Mutations in a nanobody designed against an EthD family reductase

The surface covered by the nanobody, on an EthD family reductase from Arcobacter arenosus, ran from a helical stretch through a loop to a neighbouring strand. All structures and outcomes here came from computation, not from binding measurements. Residues are numbered sequentially along each chain, without an antibody numbering scheme.

Target sequence: MVRVSILYPNGEDIKFDMDYYLDTHIPMAGELIGDVLKGSNIDYGLANAIPGQEIPYVVMTHLTFESVEAFQEAFTPHADKIMNDLPNFTNSNPIIQISKVKI

Starting nanobody, the initial working design: EVQLVESGGGLVQAGGSLRLSCAASGRIDDIYDIGWFRQAPGKERTFVARIMLILGITYYADSVKGRFTISRDNAKNTVYLQMNSLKPEDTAIYYCAAKLLFKKTDEYDYWGQGTQVTVSS

Backbone model:
Amino acid sequence: MVRVSILYPNGEDIKFDMDYYLDTHIPMAGELIGDVLKGSNIDYGLANAIPGQEIPYVVMTHLTFESVEAFQEAFTPHADKIMNDLPNFTNSNPIIQISKVKI
Amino acid sequence: EVQLVESGGGLVQAGGSLRLSCAASGRIDDIYDIGWFRQAPGKERTFVARIMLILGITYYADSVKGRFTISRDNAKNTVYLQMNSLKPEDTAIYYCAAKLLFKKTDEYDYWGQGTQVTVSS
Repeated sequence: MVRVSILYPNGEDIKFDMDYYLDTHIPMAGELIGDVLKGSNIDYGLANAIPGQEIPYVVMTHLTFESVEAFQEAFTPHADKIMNDLPNFTNSNPIIQISKVKI
Repeated sequence: EVQLVESGGGLVQAGGSLRLSCAASGRIDDIYDIGWFRQAPGKERTFVARIMLILGITYYADSVKGRFTISRDNAKNTVYLQMNSLKPEDTAIYYCAAKLLFKKTDEYDYWGQGTQVTVSS
């Protein structure tokens, strides 16, 4: 199991349209990727654990796949469509990390 | 602003190899992908290869698949096109281009000035 984490950095001029993301972007990407996607979690930033500091990420999305290869094969044919949709909900440039699931 | 500088072009005999480089500088944080295009004399500019920088996904034109390899040196902000088994029909000016993530158009936003590749029989 691997987890693809899509982290949208926070910032002074950062905008994120959560309604579009949940109602349009995520359903579109999910339909294209299909059953290869094993799990998903989407989190909206609440607070920095250090009081007085800004949240580092406005949104975090975590996607689970059987393997890196399964993710790449499912995503590659649709990468342009999924990534070109980003300006419709955010101006935040996502950080994407692929991790091995340990628990 | 993004600046792109191509290098590595030249004259080579058919069956030979060349490696082109595309060095990117300036405001490069928003680059979505970097691609190579080519234009033969009297012809339209055509797609050769591209690499999506975030995930390293590569795409190739059918005419170069298996012969050309696009790659990136993350430390140097440089994209390479390794061209093997070159043919006379690969003769063209090769252009590097960059596309930004937050543009709604499919067009490439920045272009280099090109480097000449000539393949003799």

Trial 1 changed the binder's I to T at position 28 in CDR1 and L to I at position 55 in CDR2. I28 had no stable target contact, while L55 lay against target F71 and F75. Carrying these mutations, the binder was predicted to bind far worse than the working design, and both were dropped. No reliable pose emerged, but branching near the backbone may have made isoleucine a poor fit against the aromatic rings.

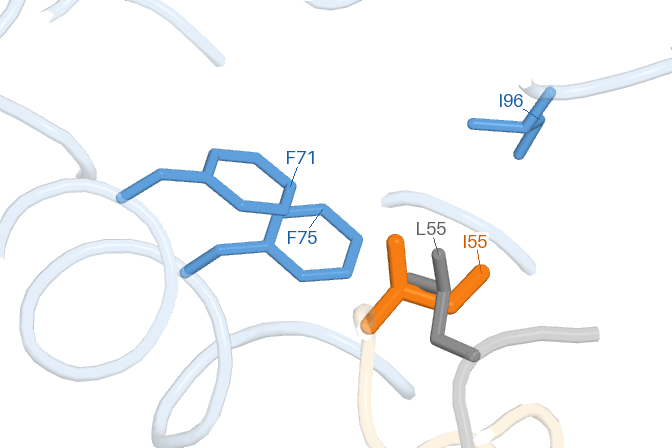
L to I at binder position 55 near target F71, F75 and I96, with the old side chain gray, the new one orange and target residues blue. These views use one predicted model apiece and draw its polar contacts as dashes; the text follows the consensus of the predictions, so the two can differ.

Trial 2 changed Y to R at position 32 and R to Y at position 50. Binder Y32 hydrogen-bonded to target D80 and rested on M83, and binder R50 formed a salt bridge with D80. The exchange was a large predicted loss for binding and was discarded. Its pose was uncertain. Recognition of D80 may have depended on where each group sat, beyond simply having a positive charge nearby.

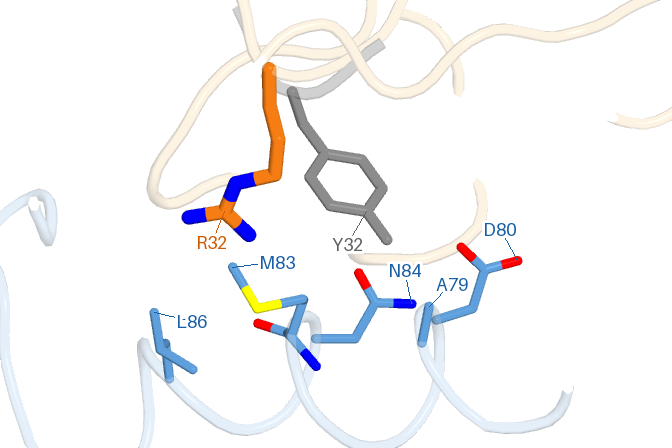
Y to R at binder position 32, overlaid on the earlier pose, near target A79, D80 and M83.

Trial 3 changed I to W at position 54 and F to H at position 102 in CDR3. Binder I54 touched target I96, and binder F102 covered target P87, N91, S92 and N93. With these mutations, the modelled binder appeared to bind about as tightly, so the working design stayed. W54 reached target M83, P94 and I96. H102 lay against target L86 and N91 and hydrogen-bonded to N93 and the backbone of T90 and S92, while binder D106 gained a hydrogen bond to target N84. The new bonds may only have repaid the cost of removing water from polar groups.

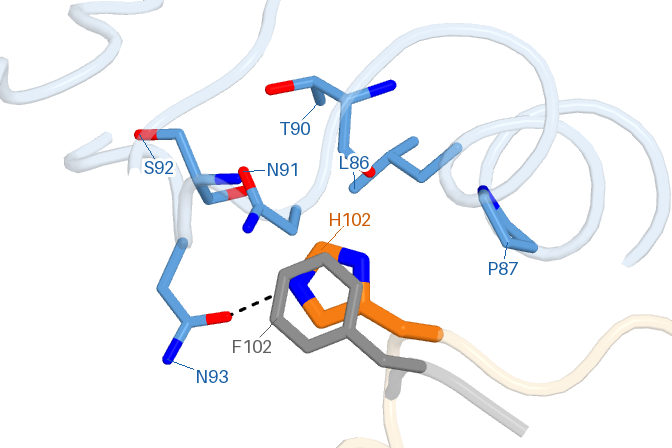
F to H at binder position 102 near target L86, T90, N91, S92 and N93.

Trial 4 changed L to I at position 55, which contacted target F71 and F75, and F to W at position 102, which contacted target P87 and N91 through N93. Predicted affinity declined from the working design, and neither mutation was kept. The model could not place the binder with confidence. Either the branched isoleucine or the bulkier tryptophan could have fitted poorly.

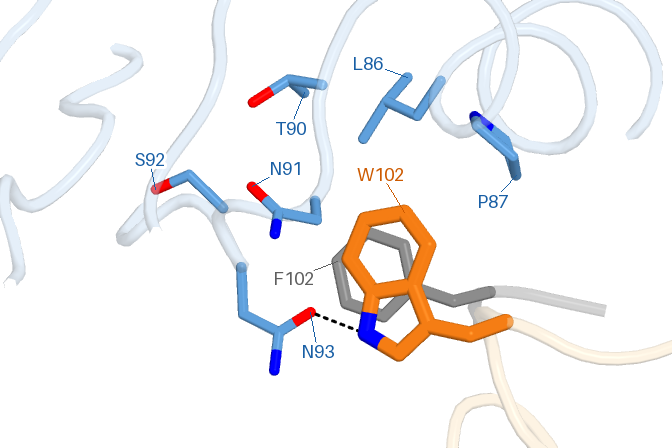
F to W at binder position 102 near target P87, N91, S92 and N93.

Trial 5 changed Y to E at position 32, L to M at position 101 and K to Q at position 104. The old residues met target D80 and M83, N93, and P87, respectively. Carrying these mutations, the binder was expected to bind far worse, and they were set aside. No dependable pose resulted, though a glutamate near target D80 would plausibly replace a hydrogen bond with charge repulsion.

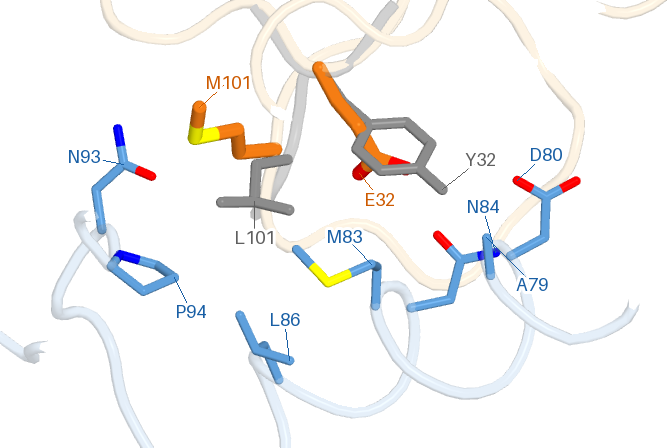
Y to E at binder position 32 and L to M at position 101, overlaid on the earlier pose, near target D80, M83 and N93.

Trial 6 changed Y to H at position 32, I to L at position 54 and Y to H at position 59. Binder Y32 engaged target D80 and M83, I54 met target I96, and Y59 grazed target T76 and A79. The combination was a large computed loss for binding and was dropped. The pose was unresolved. Histidine may have been too short to stand in for Y32, although the other mutations could have contributed.

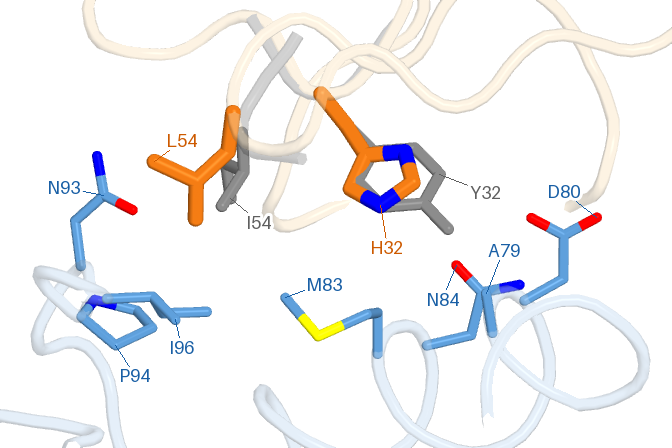
Y to H at binder position 32 and I to L at position 54, overlaid on the earlier pose, near target D80, M83 and I96.

Trial 7 changed L to F at position 55, which faced target F71 and F75, and F to L at position 102, which faced target P87 and N91 through N93. With these mutations, the binder was predicted to bind more tightly and became the working design. F55 kept both aromatic partners and added target I96, while L102 held N91 through N93 without P87. A ring probably filled the hydrophobic patch more completely, but neither mutation was tested alone.

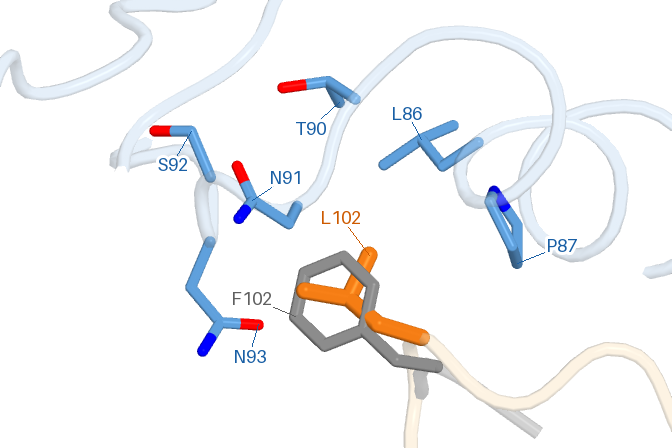
F to L at binder position 102 near target P87, N91, S92 and N93.

Trial 8 changed F to I at position 55, K to R at position 99 and L to F at position 102. Binder F55 contacted target F71, F75 and I96, K99 brushed target N84, and L102 contacted target N91 through N93. Computed affinity fell far below that of the working design, which was retained. No pose could be trusted, but the result again suggested that isoleucine suited the aromatic patch poorly.

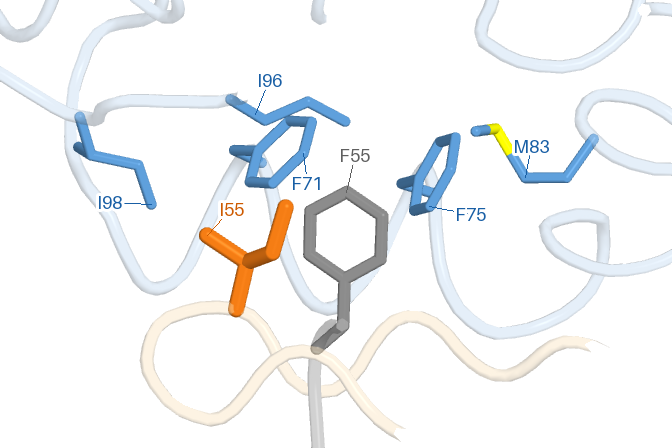
F to I at binder position 55 near target F71, F75 and I96.

Trial 9 changed L to G at position 101 and K to S at position 104, whose side chains now rested on target L86 and P87, respectively. Carrying these mutations, the binder was predicted to bind worse, and neither was adopted. G101 only grazed target N93, and S104 had no lasting contact. Binder L102 shifted from target N91 and N93 toward P87, and binder Y32 lost its hydrogen bond to target D80. Removing this much side chain may have loosened CDR3 and disturbed its neighbours.

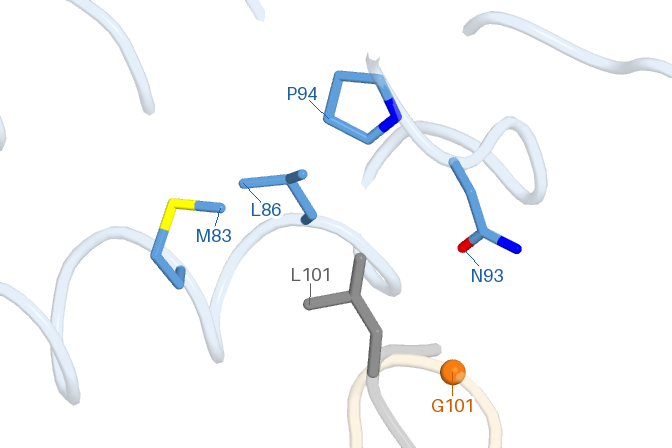
L to G at binder position 101 near target M83, L86 and N93.

Trial 10 changed L to S at position 102, which lay along target N91 through N93, and K to Y at position 104, which lay on target P87. The pair was a large predicted loss for binding and was discarded. The pose was unreliable. Serine may have covered too little of the target loop, and a rigid ring may have substituted poorly for flexible lysine.

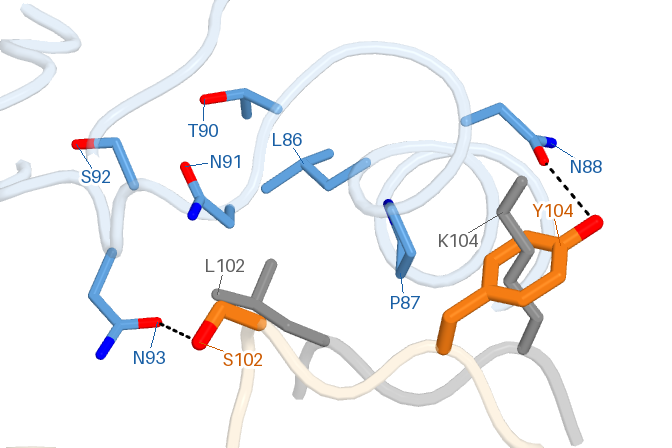
L to S at binder position 102 and K to Y at position 104 near target P87, N91, S92 and N93.

Trial 11 changed I to V at position 54, L to D at position 101 and L to A at position 102. Binder I54 now only brushed target M83 and I96, L101 met target L86, and L102 met target N91 through N93. With these mutations, the modelled binder appeared to bind far less tightly, and the working design stood. No convincing pose was found. All three removed nonpolar surface, and aspartate may have been costly to bury beside target L86.

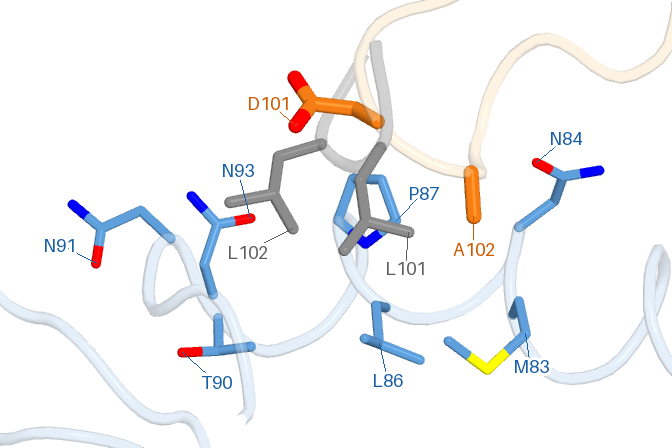
L to D at binder position 101 and L to A at position 102, overlaid on the earlier pose, near target L86, N91 and N93.

Trial 12 changed D to T at position 30, which hydrogen-bonded to target N93, and M to I at position 52, which rested on target A79. Predicted affinity improved over the working design, and both mutations were carried forward. T30 made only light contact with target N93, as did I52 with A79 and D80. However, binder Y32 gained a hydrogen bond to the backbone of target A79, and binder L101 gained contact with target M83. The benefit may therefore have come indirectly, through better seating of other residues.

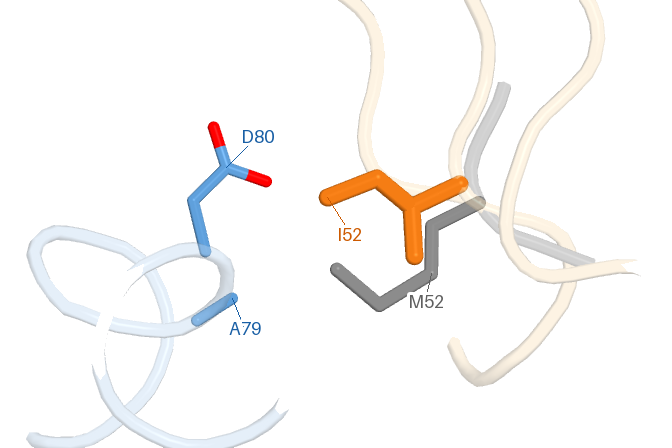
M to I at binder position 52 near target A79 and D80.

Trial 13 changed D to S at position 33, L to T at position 101 and K to S at position 103. Binder D33 sat near the like-charged target D80, L101 contacted target M83, L86 and P94, and K103 grazed target P87. Carrying these mutations, the binder was predicted to bind better and became the working design. S33 made no stable contact, T101 lightly touched target M83, L86, P87, N93 and P94, and S103 still grazed P87. Binder I54 took over target F75 from binder I57, binder F55 gained target Q72, and binder K104 lost target N88. Relief of repulsion with D80 was a plausible cause, though it was not isolated.

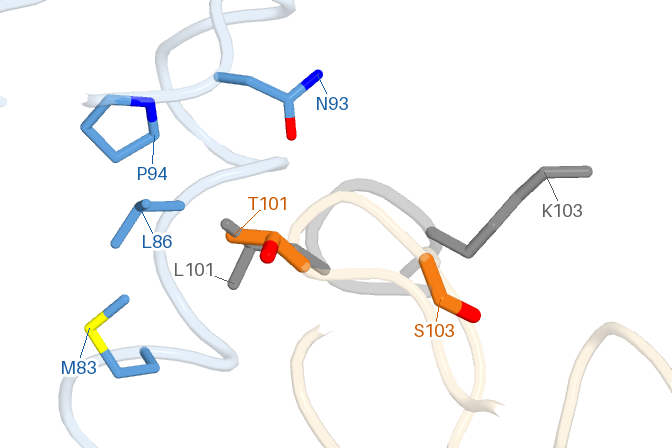
L to T at binder position 101 and K to S at position 103, with target M83, L86, N93 and P94.

Trial 14 changed T to L at position 30, I to K at position 52 and F to L at position 55. Binder T30 now rested on target N93, I52 brushed target A79 and D80, and F55 contacted target F71, Q72, F75 and I98. The set was a large computed loss for binding and was dropped. The pose was indeterminate. Lysine might have paired with D80, but any such benefit was apparently outweighed, perhaps by crowding or by loss of the ring at position 55.

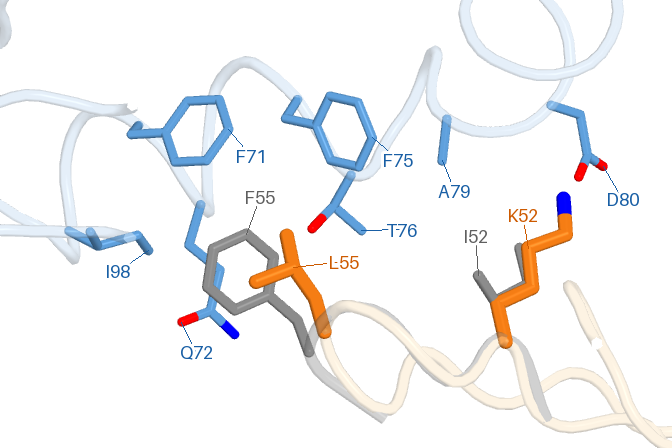
I to K at binder position 52 and F to L at position 55, overlaid on the earlier pose, near target F71, F75, A79 and D80.

Trial 15 changed T to D at position 30, F to L at position 55 and L to F at position 102, restoring three starting residues. Binder T30 contacted target N93, F55 target F71, Q72, F75 and I98, and L102 target L86 and N91 through N93. With these mutations, the binder was expected to bind far less tightly, and they were not kept. D30 only grazed N93, L55 traded Q72 and I98 for I96, and F102 traded L86 for P87. Binder Y32 lost its hydrogen bonds to the backbone of target A79 and D80. Binder D29 gained a backbone hydrogen bond to target N93, and binder I54 moved from target F75 to I96 as I57 regained F75. The binder seemed to have settled into a less favorable position.

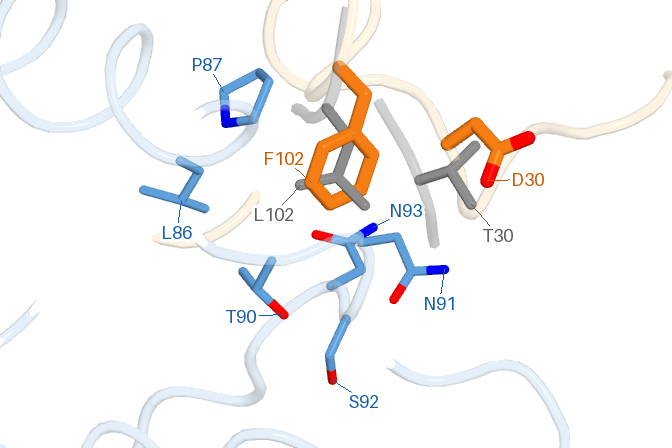
T to D at binder position 30 and L to F at position 102 near target L86, P87, N91, S92 and N93.

Trial 16 changed F to S at position 55, T to W at position 101 and S to V at position 103. Binder F55 covered the patch around target F71 and F75, T101 lightly met target M83, L86, P87, N93 and P94, and S103 brushed P87. Predicted affinity dropped sharply, and the working design remained. No credible pose emerged. Serine probably left the aromatic patch uncovered, and tryptophan may have overfilled the space at position 101.

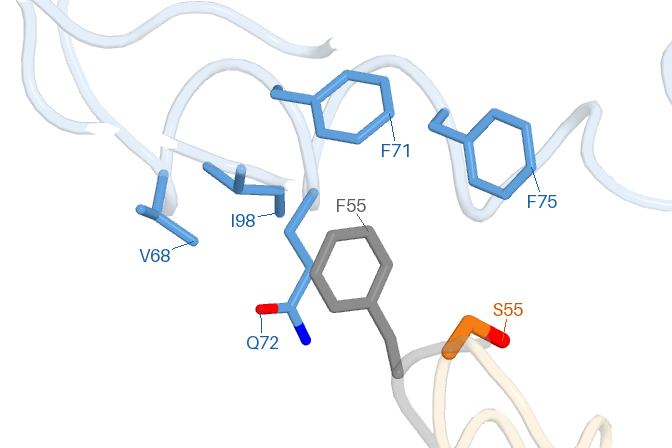
F to S at binder position 55, overlaid on the earlier pose, near target F71, Q72, F75 and I98.

Trial 17 changed I to R at position 57, which lay against target T76, and K to Q at position 104, which lay against target P87. Carrying these mutations, the binder was predicted to bind far worse, and both were discarded. R57 merely skimmed target T76 and P77, Q104 kept P87, and binder I54 lost target M83. Poorer packing by CDR2 may have contributed, but these modest changes did not fully explain the size of the loss.

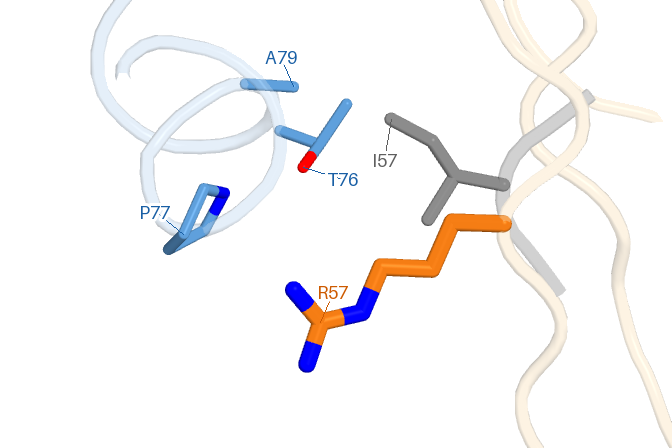
I to R at binder position 57 near target T76, P77 and A79.

Trial 18 changed I to V at position 54, F to I at position 55 and T to G at position 101. Binder I54 contacted target F75 and M83, F55 target F71, Q72, F75 and I98, and T101 lightly met the surface around target L86. These mutations were a large predicted loss for binding and were not adopted. V54 contacted target I96 instead, I55 met F71, F75 and I96, and G101 had no steady partner. Binder I57 gained target F75, and binder Y59 gained packing and a hydrogen bond at target T76. Binder T30 lost target N93, however, and Y32 lost its bonds to the target backbone. The smaller side chains may have let the binder slide, at the expense of CDR1.

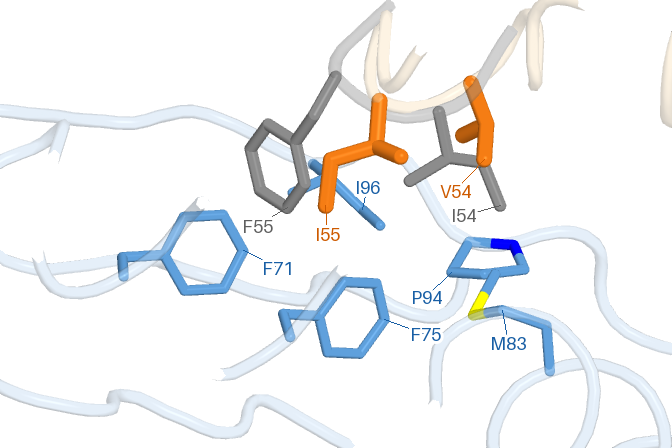
I to V at binder position 54 and F to I at position 55, with the old binder overlaid on the new pose, near target F71, F75, M83 and I96.

The best design overall came from trial 13 and carried T30, S33, I52, F55, T101, L102 and S103. It was predicted to bind far better than the starting nanobody, with a confidently modelled interface.

Final sequence: EVQLVESGGGLVQAGGSLRLSCAASGRIDTIYSIGWFRQAPGKERTFVARIILIFGITYYADSVKGRFTISRDNAKNTVYLQMNSLKPEDTAIYYCAAKLTLSKTDEYDYWGQGTQVTVSS

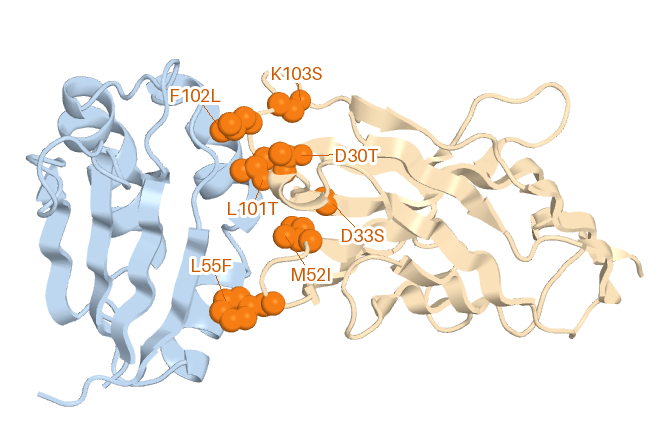
The whole final complex, with the target pale blue, the binder pale orange and side chains that differ from the start shown as orange spheres.

The predictions favored a binder that held three parts of this target, although mutations were always tested in groups and single preferences remain inferences. At the hydrophobic patch around target F71, F75 and I98, they favored an aromatic ring at binder position 55, flanked by isoleucines at 54 and 57 that covered target F75, M83 and T76. At target D80, they favored a hydrogen-bonding tyrosine at binder position 32 and a salt-bridging arginine at 50, with a small neutral residue at 33 and an uncharged one at 52. Along target L86 through N93, they favored leucine at binder position 102, threonines at 30 and 101, and lysine at 104 against target P87.

The predictions disfavored variants that replaced binder Y32, put negative charge near target D80, or placed isoleucine or serine at binder position 55. They also disfavored those with arginine at binder position 57, glycine, aspartate or tryptophan at 101, or a very small or very large side chain at 102.